# Fitting an antibody to a surface of UvrC

A protein surface that mixes oily helix side chains with exposed strand backbone poses a double problem: a binder must fit the nonpolar groups while offering hydrogen bonds to any backbone it covers. The target here, the GIY-YIG domain of UvrABC system protein C from Rickettsia conorii, presents such a surface to an antibody Fv. All structures and binding outcomes below are computer predictions, not measurements.

Target sequence: ERSGVYRMFDVNKQVLYVGKAKNLKKRLTNYIKSNLDNKTLRMIANTCFLEYSITNSEVEALLLEAQLIKKFQPKFNI

Starting antibody: VH: QVQLQESGPGLVKPSQTLSLTCSFSGFSFDTPIFGVGWIRQPSGKGLEWLAHITGDDEKSYNPSLKSRLTISKDTSKNQVSLKITSVTAADTAVYFCAHLMPAIHLFTYWGQGTLVTVSS VL: DIQMTQSTSSLSASVGDRVTITCRASQSIDHYLNWYQQKPGKAVKLLIYYTSFLQSGVPSRFSGSGSGTDYTLTISSLQQEDFATYFCQQGRSTPLTFGQGTKLEIK

This is the structural model for those sequences.
């Protein structure tokens, strides 16, 4: 129930997606909605691990997300 | 690597309770985007979904068996359990556990299955 | 409840053949249709999810299509390892239901 960044990983621990949220649990609940687009469906179907990094603020979450996207170049971002 | 393995009693007498355990590894389970389900298959027959549980403890049961089924999880052991009460010969089947993606009700990875025979 | 019907229980084919397996739902399932492969002594394997998406590691000779109530799995050039039983499964609503299976046998 806290702000932060999450990473989705495939079975080989390759980073598939980096996201951020004010409320991590609430954001993740949105992924179980029935009307996801095709890219998101493929991402979810390939995801085996989820890891979080809790941040002290939304600004810190935004900066960390940007750094991790640049670092990992995840398949499903942008 | 995702792995799931079922364990069960092999043989159960009619009217008793069948207890099954799914031990798994290779995926996160403490979130709403993942789940574990139980499916069974009588010899030479089709597949029947029994129940599933999500990482945030939301449970669903096949309504034709709901009064007899209990699903639970133990996150510290990476286990999901299923109990079926008052078993009969109709409950003889191979029992599978499987990784579930709840968003599209998809069973992505399956265990090898464990045979349970109900016989007096 | 949504019933899934695979009208063909057994199908004979030769290596190299194009094979189509059909699956019909008793009501529209809006592309929530998954295909699985089962071989004796092996874990069930996911092939296709949400009608047409290929699971990672599944050969491209497998494809899926359909809409509404009618769905198909196609194997474009059958290989020796493809002889198995194939199940469709709807993911639209609980209770989750499977077709009764189509066994693909060597001719």
């Amino acid at each position: 129930e806290r702000s932060g960044v999450y990473r989705m990983f495939d079975v080989n621990k390759q980073v598939l997606y980096v996201g951020k949220a004010k409320n991590l649990k609430k954001r993740l609940t949105n992924y179980i909605k029935s009307n996801l687009d095709n890219k998101t469906l493929r991402m979810i179907a390939n995801t085996c691990f989820l890891e979080y990094s809790i941040t002290n603020s939304e600004v810190e979450a935004l900066l960390l997300e940007a750094q991790l996207i640049k670092k990992f170049q995840p398949k499903f971002n942008i | 690597q995702v792995q799931l393995q079922e364990s069960g009693p092999g043989l159960v007498k009619p009217s008793q309770t069948l207890s099954l355990t799914c031990s798994f590894s290779g995926f996160s389970f403490d979130t709403p985007i993942f789940g574990v389900g139980w499916i069974r298959q009588p010899s030479g027959k089709g597949l029947e979904w029994l129940a599933h549980i999500t990482g945030d403890d939301e449970k669903s049961y096949n309504p034709s068996l709901k009064s007899r089924l209990t699903i639970s999880k133990d996150t510290s052991k990476n286990q999901v359990s299923l109990k079926i009460t008052s078993v009969t010969a109709a409950d003889t089947a191979v029992y599978f556990c499987a990784h579930l993606m709840p968003a599209i009700h998809l069973f992505t990875y399956w265990g090898q299955g464990t045979l349970v025979t109900v016989s007096s | 409840d949504i019933q899934m019907t695979q009208s063909t229980s057994s199908l004979s084919a030769s290596v190299g053949d194009r094979v189509t397996i059909t699956c019909r739902a008793s009501q529209s399932i809006d592309h929530y249709l998954n295909w699985y492969q089962q071989k004796p002594g092996k874990a069930v394997k996911l092939l296709i999810y949400y009608t047409s998406f290929l699971q990672s590691g599944v050969p491209s000779r497998f494809s899926g299509s359909g809409s509404g109530t009618d769905y198909t799995l196609t194997i474009s050039s059958l290989q020796q390892e493809d002889f198995a039983t194939y199940f469709c499964q709807q993911g639209r609503s609980t209770p989750l239901t499977f077709g009764q299976g189509t066994k693909l046998e060597i001719k």

Numbering is sequential along each chain. Initially, CDR-H1 lies against target strand residues C48 to L50 and helix residues L28 and I32. CDR-H3 meets target I32 and I44, while the light chain covers target N38, L41, R42 and A45. Each mutant is compared with the parent sequence, the best design so far.

## 1. Heavy-chain 26, 28 and 103

Problem: Heavy-chain G26 grazes target C48 and F49, S28 hydrogen-bonds to target C48 and L50, and A103 meets target I32. What do G26->Y, S28->W and A103->I do?

Solution: The modelled interaction is about unchanged, so the parent sequence stays. Y26 rests on target C48 and F49 and I103 adds target L36, but W28 has no stable contact. Gains and losses may cancel.

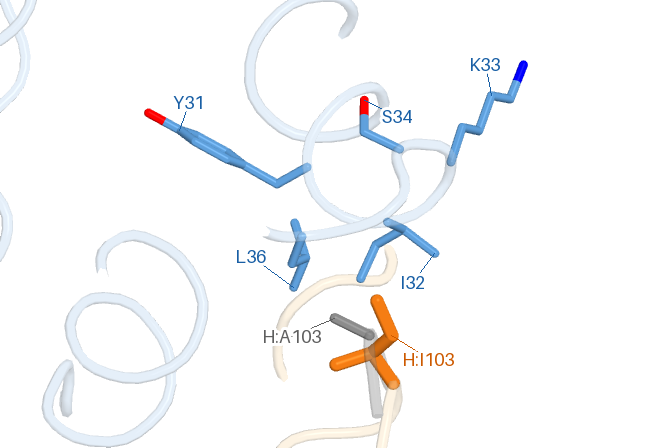
Heavy-chain A103->I near target I32 and L36, with the old side chain gray, the new one orange and target residues blue. Here and below, any dashes link polar atoms that lie close in one sampled model; the text follows the consensus of the predictions, so the two can differ.

## 2. Heavy-chain 28 and 104

Problem: Heavy-chain S28 bonds to the target strand, and I104 brushes target L41. How does S28->W with I104->L fare?

Solution: Predicted binding is similar, and neither edit is kept. W28 retains the backbone bond to target C48, which needs no particular side chain, and reaches Y52. L104 settles against target L41. Losing the target L50 hydrogen bond and contacts with I32 may offset this.

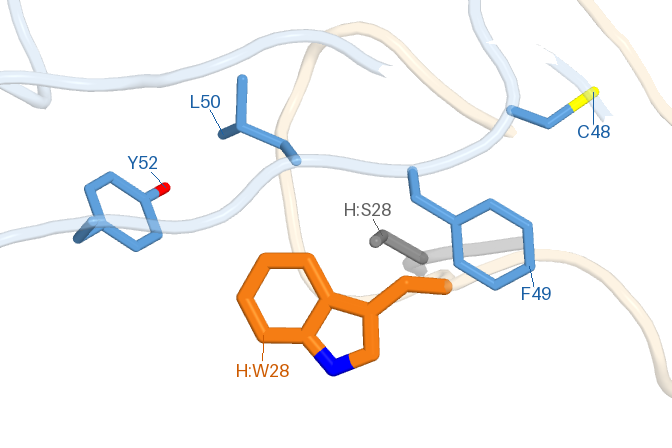
Heavy-chain S28->W beside target C48, F49, L50 and Y52.

## 3. Heavy-chain 26 and 101, light-chain 49

Problem: Heavy-chain G26 skims the target strand and M101 contacts target I44, while light-chain Y49 covers target R42 and A45. What follows from G26->M, M101->W and Y49->W?

Solution: This mutant is expected to be a much weaker binder and is dropped. It cannot be placed reliably on the target. Crowding is plausible, since every edit adds bulk, but no contacts confirm it.

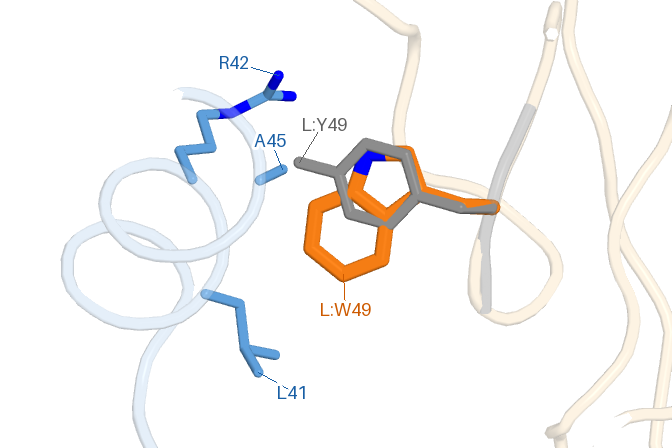
Light-chain Y49->W near target L41, R42 and A45, with the old binder laid onto the new pose.

## 4. Heavy-chain 28, 31 and 34

Problem: Heavy-chain S28 bonds to the target strand, T31 touches target L50, and F34 lies against target T47 and C48. What comes of S28->M, T31->Y and F34->Y?

Solution: The modelled interaction holds roughly level, and the parent sequence stands. Y31 reaches target L24, K25 and L28, and Y34 bonds to the target T47 backbone. M28, lacking serine's hydroxyl, loses the bond to target L50, perhaps an even trade.

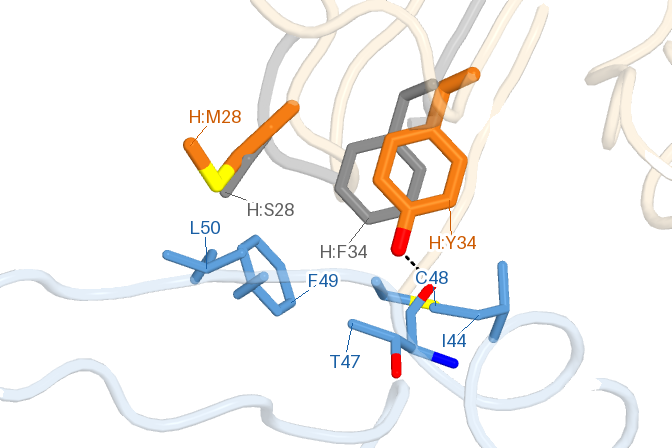
Heavy-chain S28->M and F34->Y with target T47 to L50.

## 5. Heavy-chain 101, light-chain 49

Problem: Heavy-chain M101 meets target I44, and light-chain Y49 meets target R42 and A45. What happens with M101->R and Y49->M?

Solution: The modelled interaction gets far weaker, and both edits are discarded. No dependable complex emerges. A charge beside nonpolar target I44 could be costly, as could losing the aromatic ring.

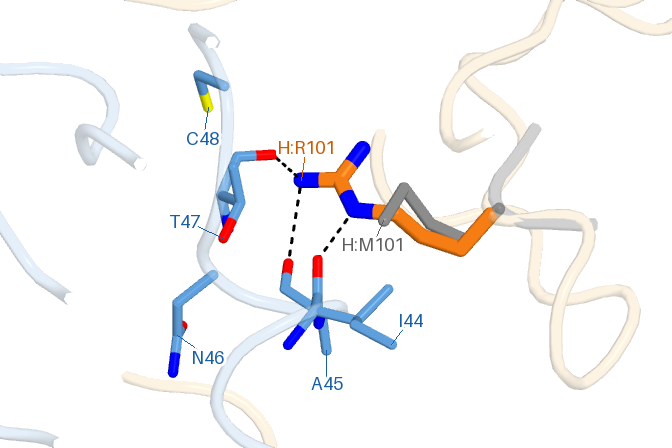
Heavy-chain M101->R near target I44, A45 and T47.

## 6. Heavy-chain 101 and 105, light-chain 32

Problem: Heavy-chain M101 contacts target I44, H105 has no lasting target partner, and light-chain Y32 grazes target S34 and N35. What do M101->S, H105->K and Y32->K do?

Solution: The mutant is expected to be a much stronger binder and becomes the parent sequence. S101 only brushes target I44, and neither lysine makes stable contact. Heavy-chain I104 gains target A45, while heavy-chain T31 moves from target L50 to L28. A smaller residue at 101 may let the loops settle, but the contacts explain little of so large a change, and no edit is isolated.

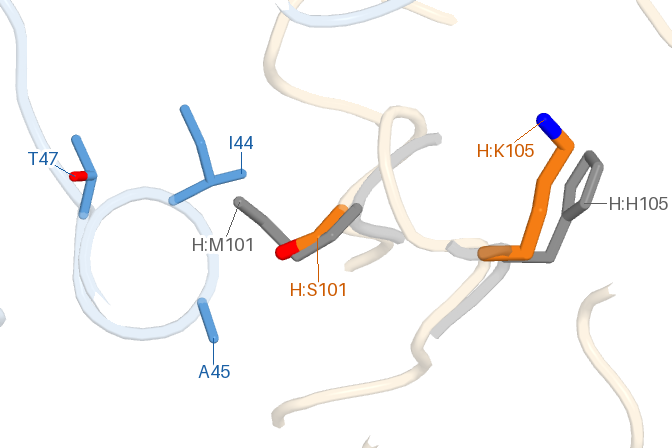
Heavy-chain M101->S and H105->K with target I44, A45 and T47.

## 7. Heavy-chain 104 and 106

Problem: Heavy-chain I104 now lies on target L41 and A45, and L106 just reaches target A45. How do I104->L and L106->M fare?

Solution: Expected binding hardly moves, so the parent sequence remains. L104 adds target I44, and M106 sits closer to target A45. Heavy-chain A103 loses target I32, so these conservative edits may simply redistribute packing.

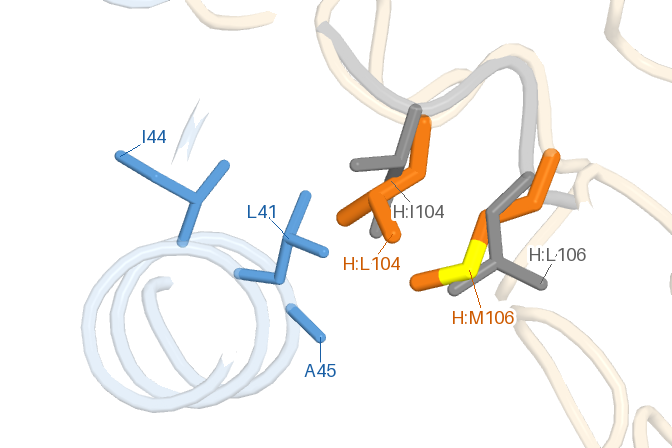
Heavy-chain I104->L and L106->M beside target L41, I44 and A45.

## 8. Heavy-chain 26, 34 and 106

Problem: Heavy-chain F34 spans target T47 to L50, G26 skims target C48 and F49, and L106 grazes target A45. What results from G26->W, F34->N and L106->Y?

Solution: A far weaker binder is predicted, and the edits are dropped. W26 meets target F49 and Y106 meets target A45, but N34 scarcely reaches the strand, and heavy-chain I104 loses its helix contacts. Small, polar asparagine probably cannot replace the ring, and Y106 may displace its neighbour.

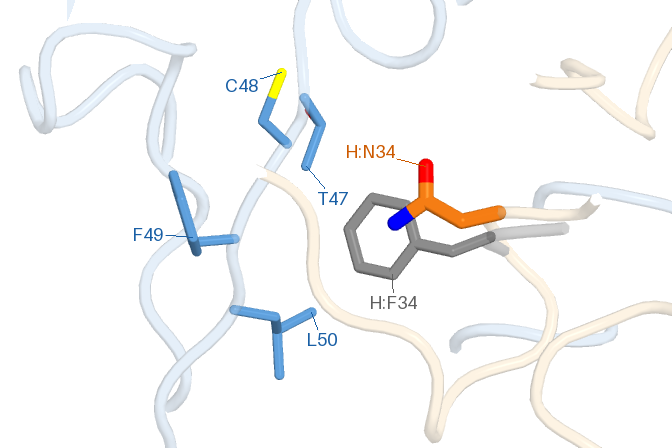
Heavy-chain F34->N beside target T47 to L50.

## 9. Heavy-chain 104 and 108

Problem: Heavy-chain I104 rests on target L41 and A45, and T108 lightly touches target A45. What about I104->F with T108->N?

Solution: The modelled interaction gets much weaker, leaving the parent sequence in place. The pose is too uncertain to read contacts from. A rigid ring may not fit against this helix, although T108->N could also be responsible.

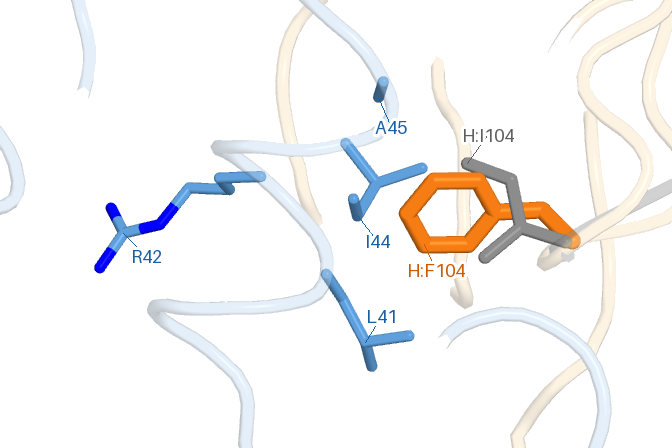
Heavy-chain I104->F near target L41, R42, I44 and A45.

## 10. Heavy-chain 27 and 32

Problem: Heavy-chain F27 contacts target C48, and P32 contacts target L28. What do F27->Y and P32->Y do?

Solution: This mutant is expected to be a weaker binder and is not kept. Y27 moves to target F49, while Y32 touches target L28, L50 and Y52 and forms a backbone bond with L50. The pose shifts, and heavy-chain S28 loses its bond to target C48, suggesting that the rings fit only by moving the loop.

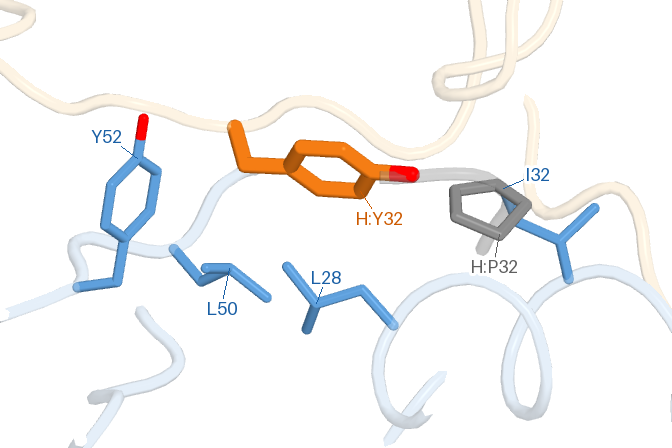
Heavy-chain P32->Y among target L28, I32, L50 and Y52, with the old binder laid onto the new pose.

## 11. Heavy-chain 32, 105 and 106

Problem: Heavy-chain P32 touches target L28, K105 has no stable target contact, and L106 grazes target A45. What follows from P32->L, K105->H and L106->M?

Solution: The modelled interaction gets stronger, and all three edits enter the parent sequence. L32 spans target K25, L28 and I32, M106 rests on target A45, and the restored H105 remains unengaged. Leucine plausibly suits this largely nonpolar helix face, though its contribution is not isolated.

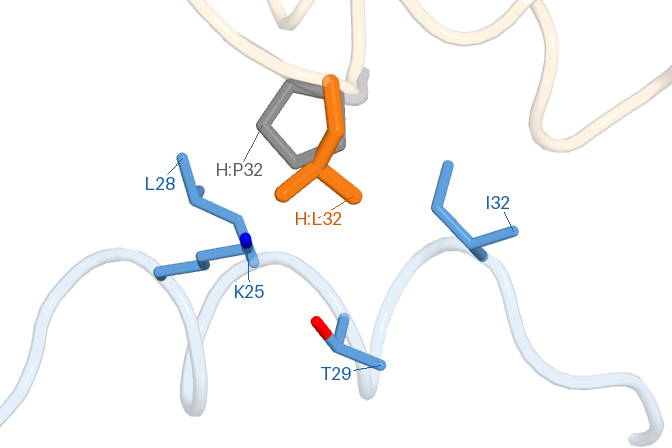
Heavy-chain P32->L beside target K25, L28, T29 and I32.

## 12. Heavy-chain 26 and 27

Problem: Heavy-chain G26 brushes target C48 and F49, and F27 lies against target C48. How do G26->Y and F27->T fare?

Solution: A much weaker binder is expected, so neither edit is kept. Y26 covers target C48 and F49, but T27 merely grazes target E51. The pose shifts, and heavy-chain S28 loses its strand hydrogen bonds. Since mutant 1 tolerates G26->Y, removing the F27 ring is the likelier cause, although the backgrounds differ.

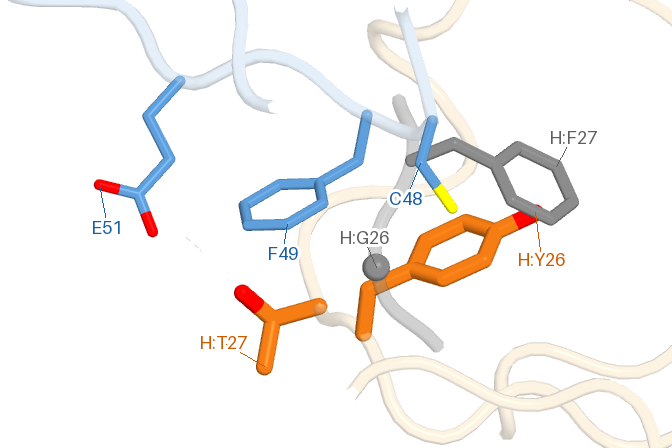
Heavy-chain G26->Y and F27->T near target C48, F49 and E51, with the old binder laid onto the new pose.

## 13. Heavy-chain 35 and 104

Problem: Heavy-chain G35 has no regular target contact, and I104 now rests only on target A45. What comes of G35->A and I104->L?

Solution: The modelled interaction gets slightly stronger, and both edits carry forward. L104 covers target L41, I44 and A45, while A35 stays out of contact. Leucine's branching may fit this patch, but mutants 2 and 7 include it without a net gain, so A35 or the surrounding sequence may matter.

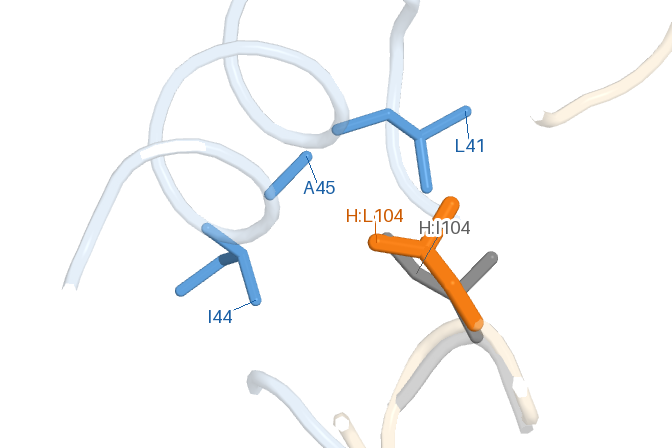
Heavy-chain I104->L against target L41, I44 and A45.

## 14. Heavy-chain 26, 104 and 106

Problem: Heavy-chain G26 skims the target strand, L104 covers target L41, I44 and A45, and M106 meets target A45. What do G26->F, L104->I and M106->V do?

Solution: The mutant is expected to be a far weaker binder and is set aside. F26 contacts target C48, but heavy-chain F27 loses that contact and heavy-chain S28 loses its strand bonds. I104 keeps only target A45, which V106 hardly reaches. Loosening the hold on strand and helix together probably explains the drop.

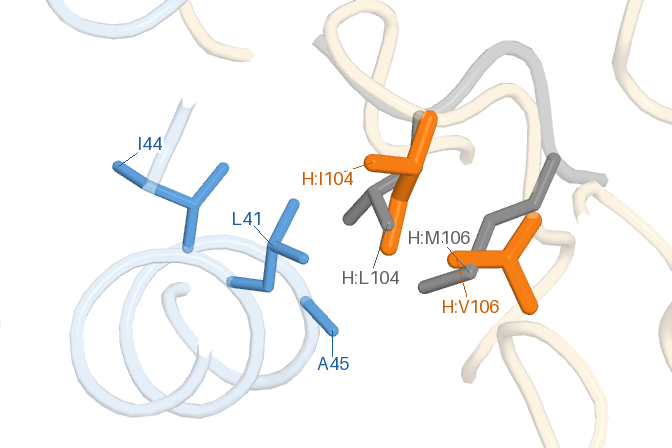
Heavy-chain L104->I and M106->V near target L41, I44 and A45.

## What this target wants

Mutant 13 is the best overall, with a confidently modelled interface, and is expected to be a much stronger binder than the start. It carries heavy-chain P32->L, G35->A, M101->S, I104->L and L106->M, plus light-chain Y32->K.

Final sequence: VH: QVQLQESGPGLVKPSQTLSLTCSFSGFSFDTLIFAVGWIRQPSGKGLEWLAHITGDDEKSYNPSLKSRLTISKDTSKNQVSLKITSVTAADTAVYFCAHLSPALHMFTYWGQGTLVTVSS VL: DIQMTQSTSSLSASVGDRVTITCRASQSIDHKLNWYQQKPGKAVKLLIYYTSFLQSGVPSRFSGSGSGTDYTLTISSLQQEDFATYFCQQGRSTPLTFGQGTKLEIK

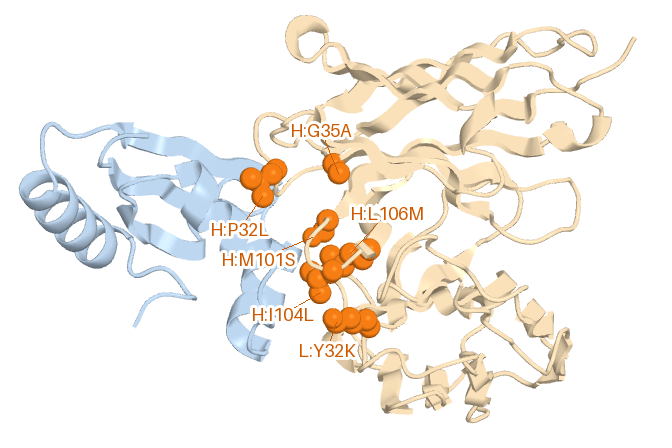
The whole final complex, with the target pale blue, the binder pale orange and side chains that differ from the start as orange spheres.

Along the target strand, the predictions favor aromatic rings at heavy-chain 27 and 34, with heavy-chain S28 bonding to the backbone of target C48 and L50. On the helices they favor aliphatic side chains: heavy-chain L32 and I33 against target L28 and I32, and heavy-chain L104 and M106 over the patch formed by target L41, I44 and A45. Small serine is favored at heavy-chain 101, and light-chain Y49, Y50 and F53 supply an aromatic rim.

The predictions disfavor designs with tryptophan or arginine at heavy-chain 101, rings at heavy-chain 32, 104 or 106, small polar residues at heavy-chain 27 or 34, or a replacement for light-chain Y49. Enlarging heavy-chain G26 never accompanies a gain. Because every mutant combines edits, these preferences remain inferences.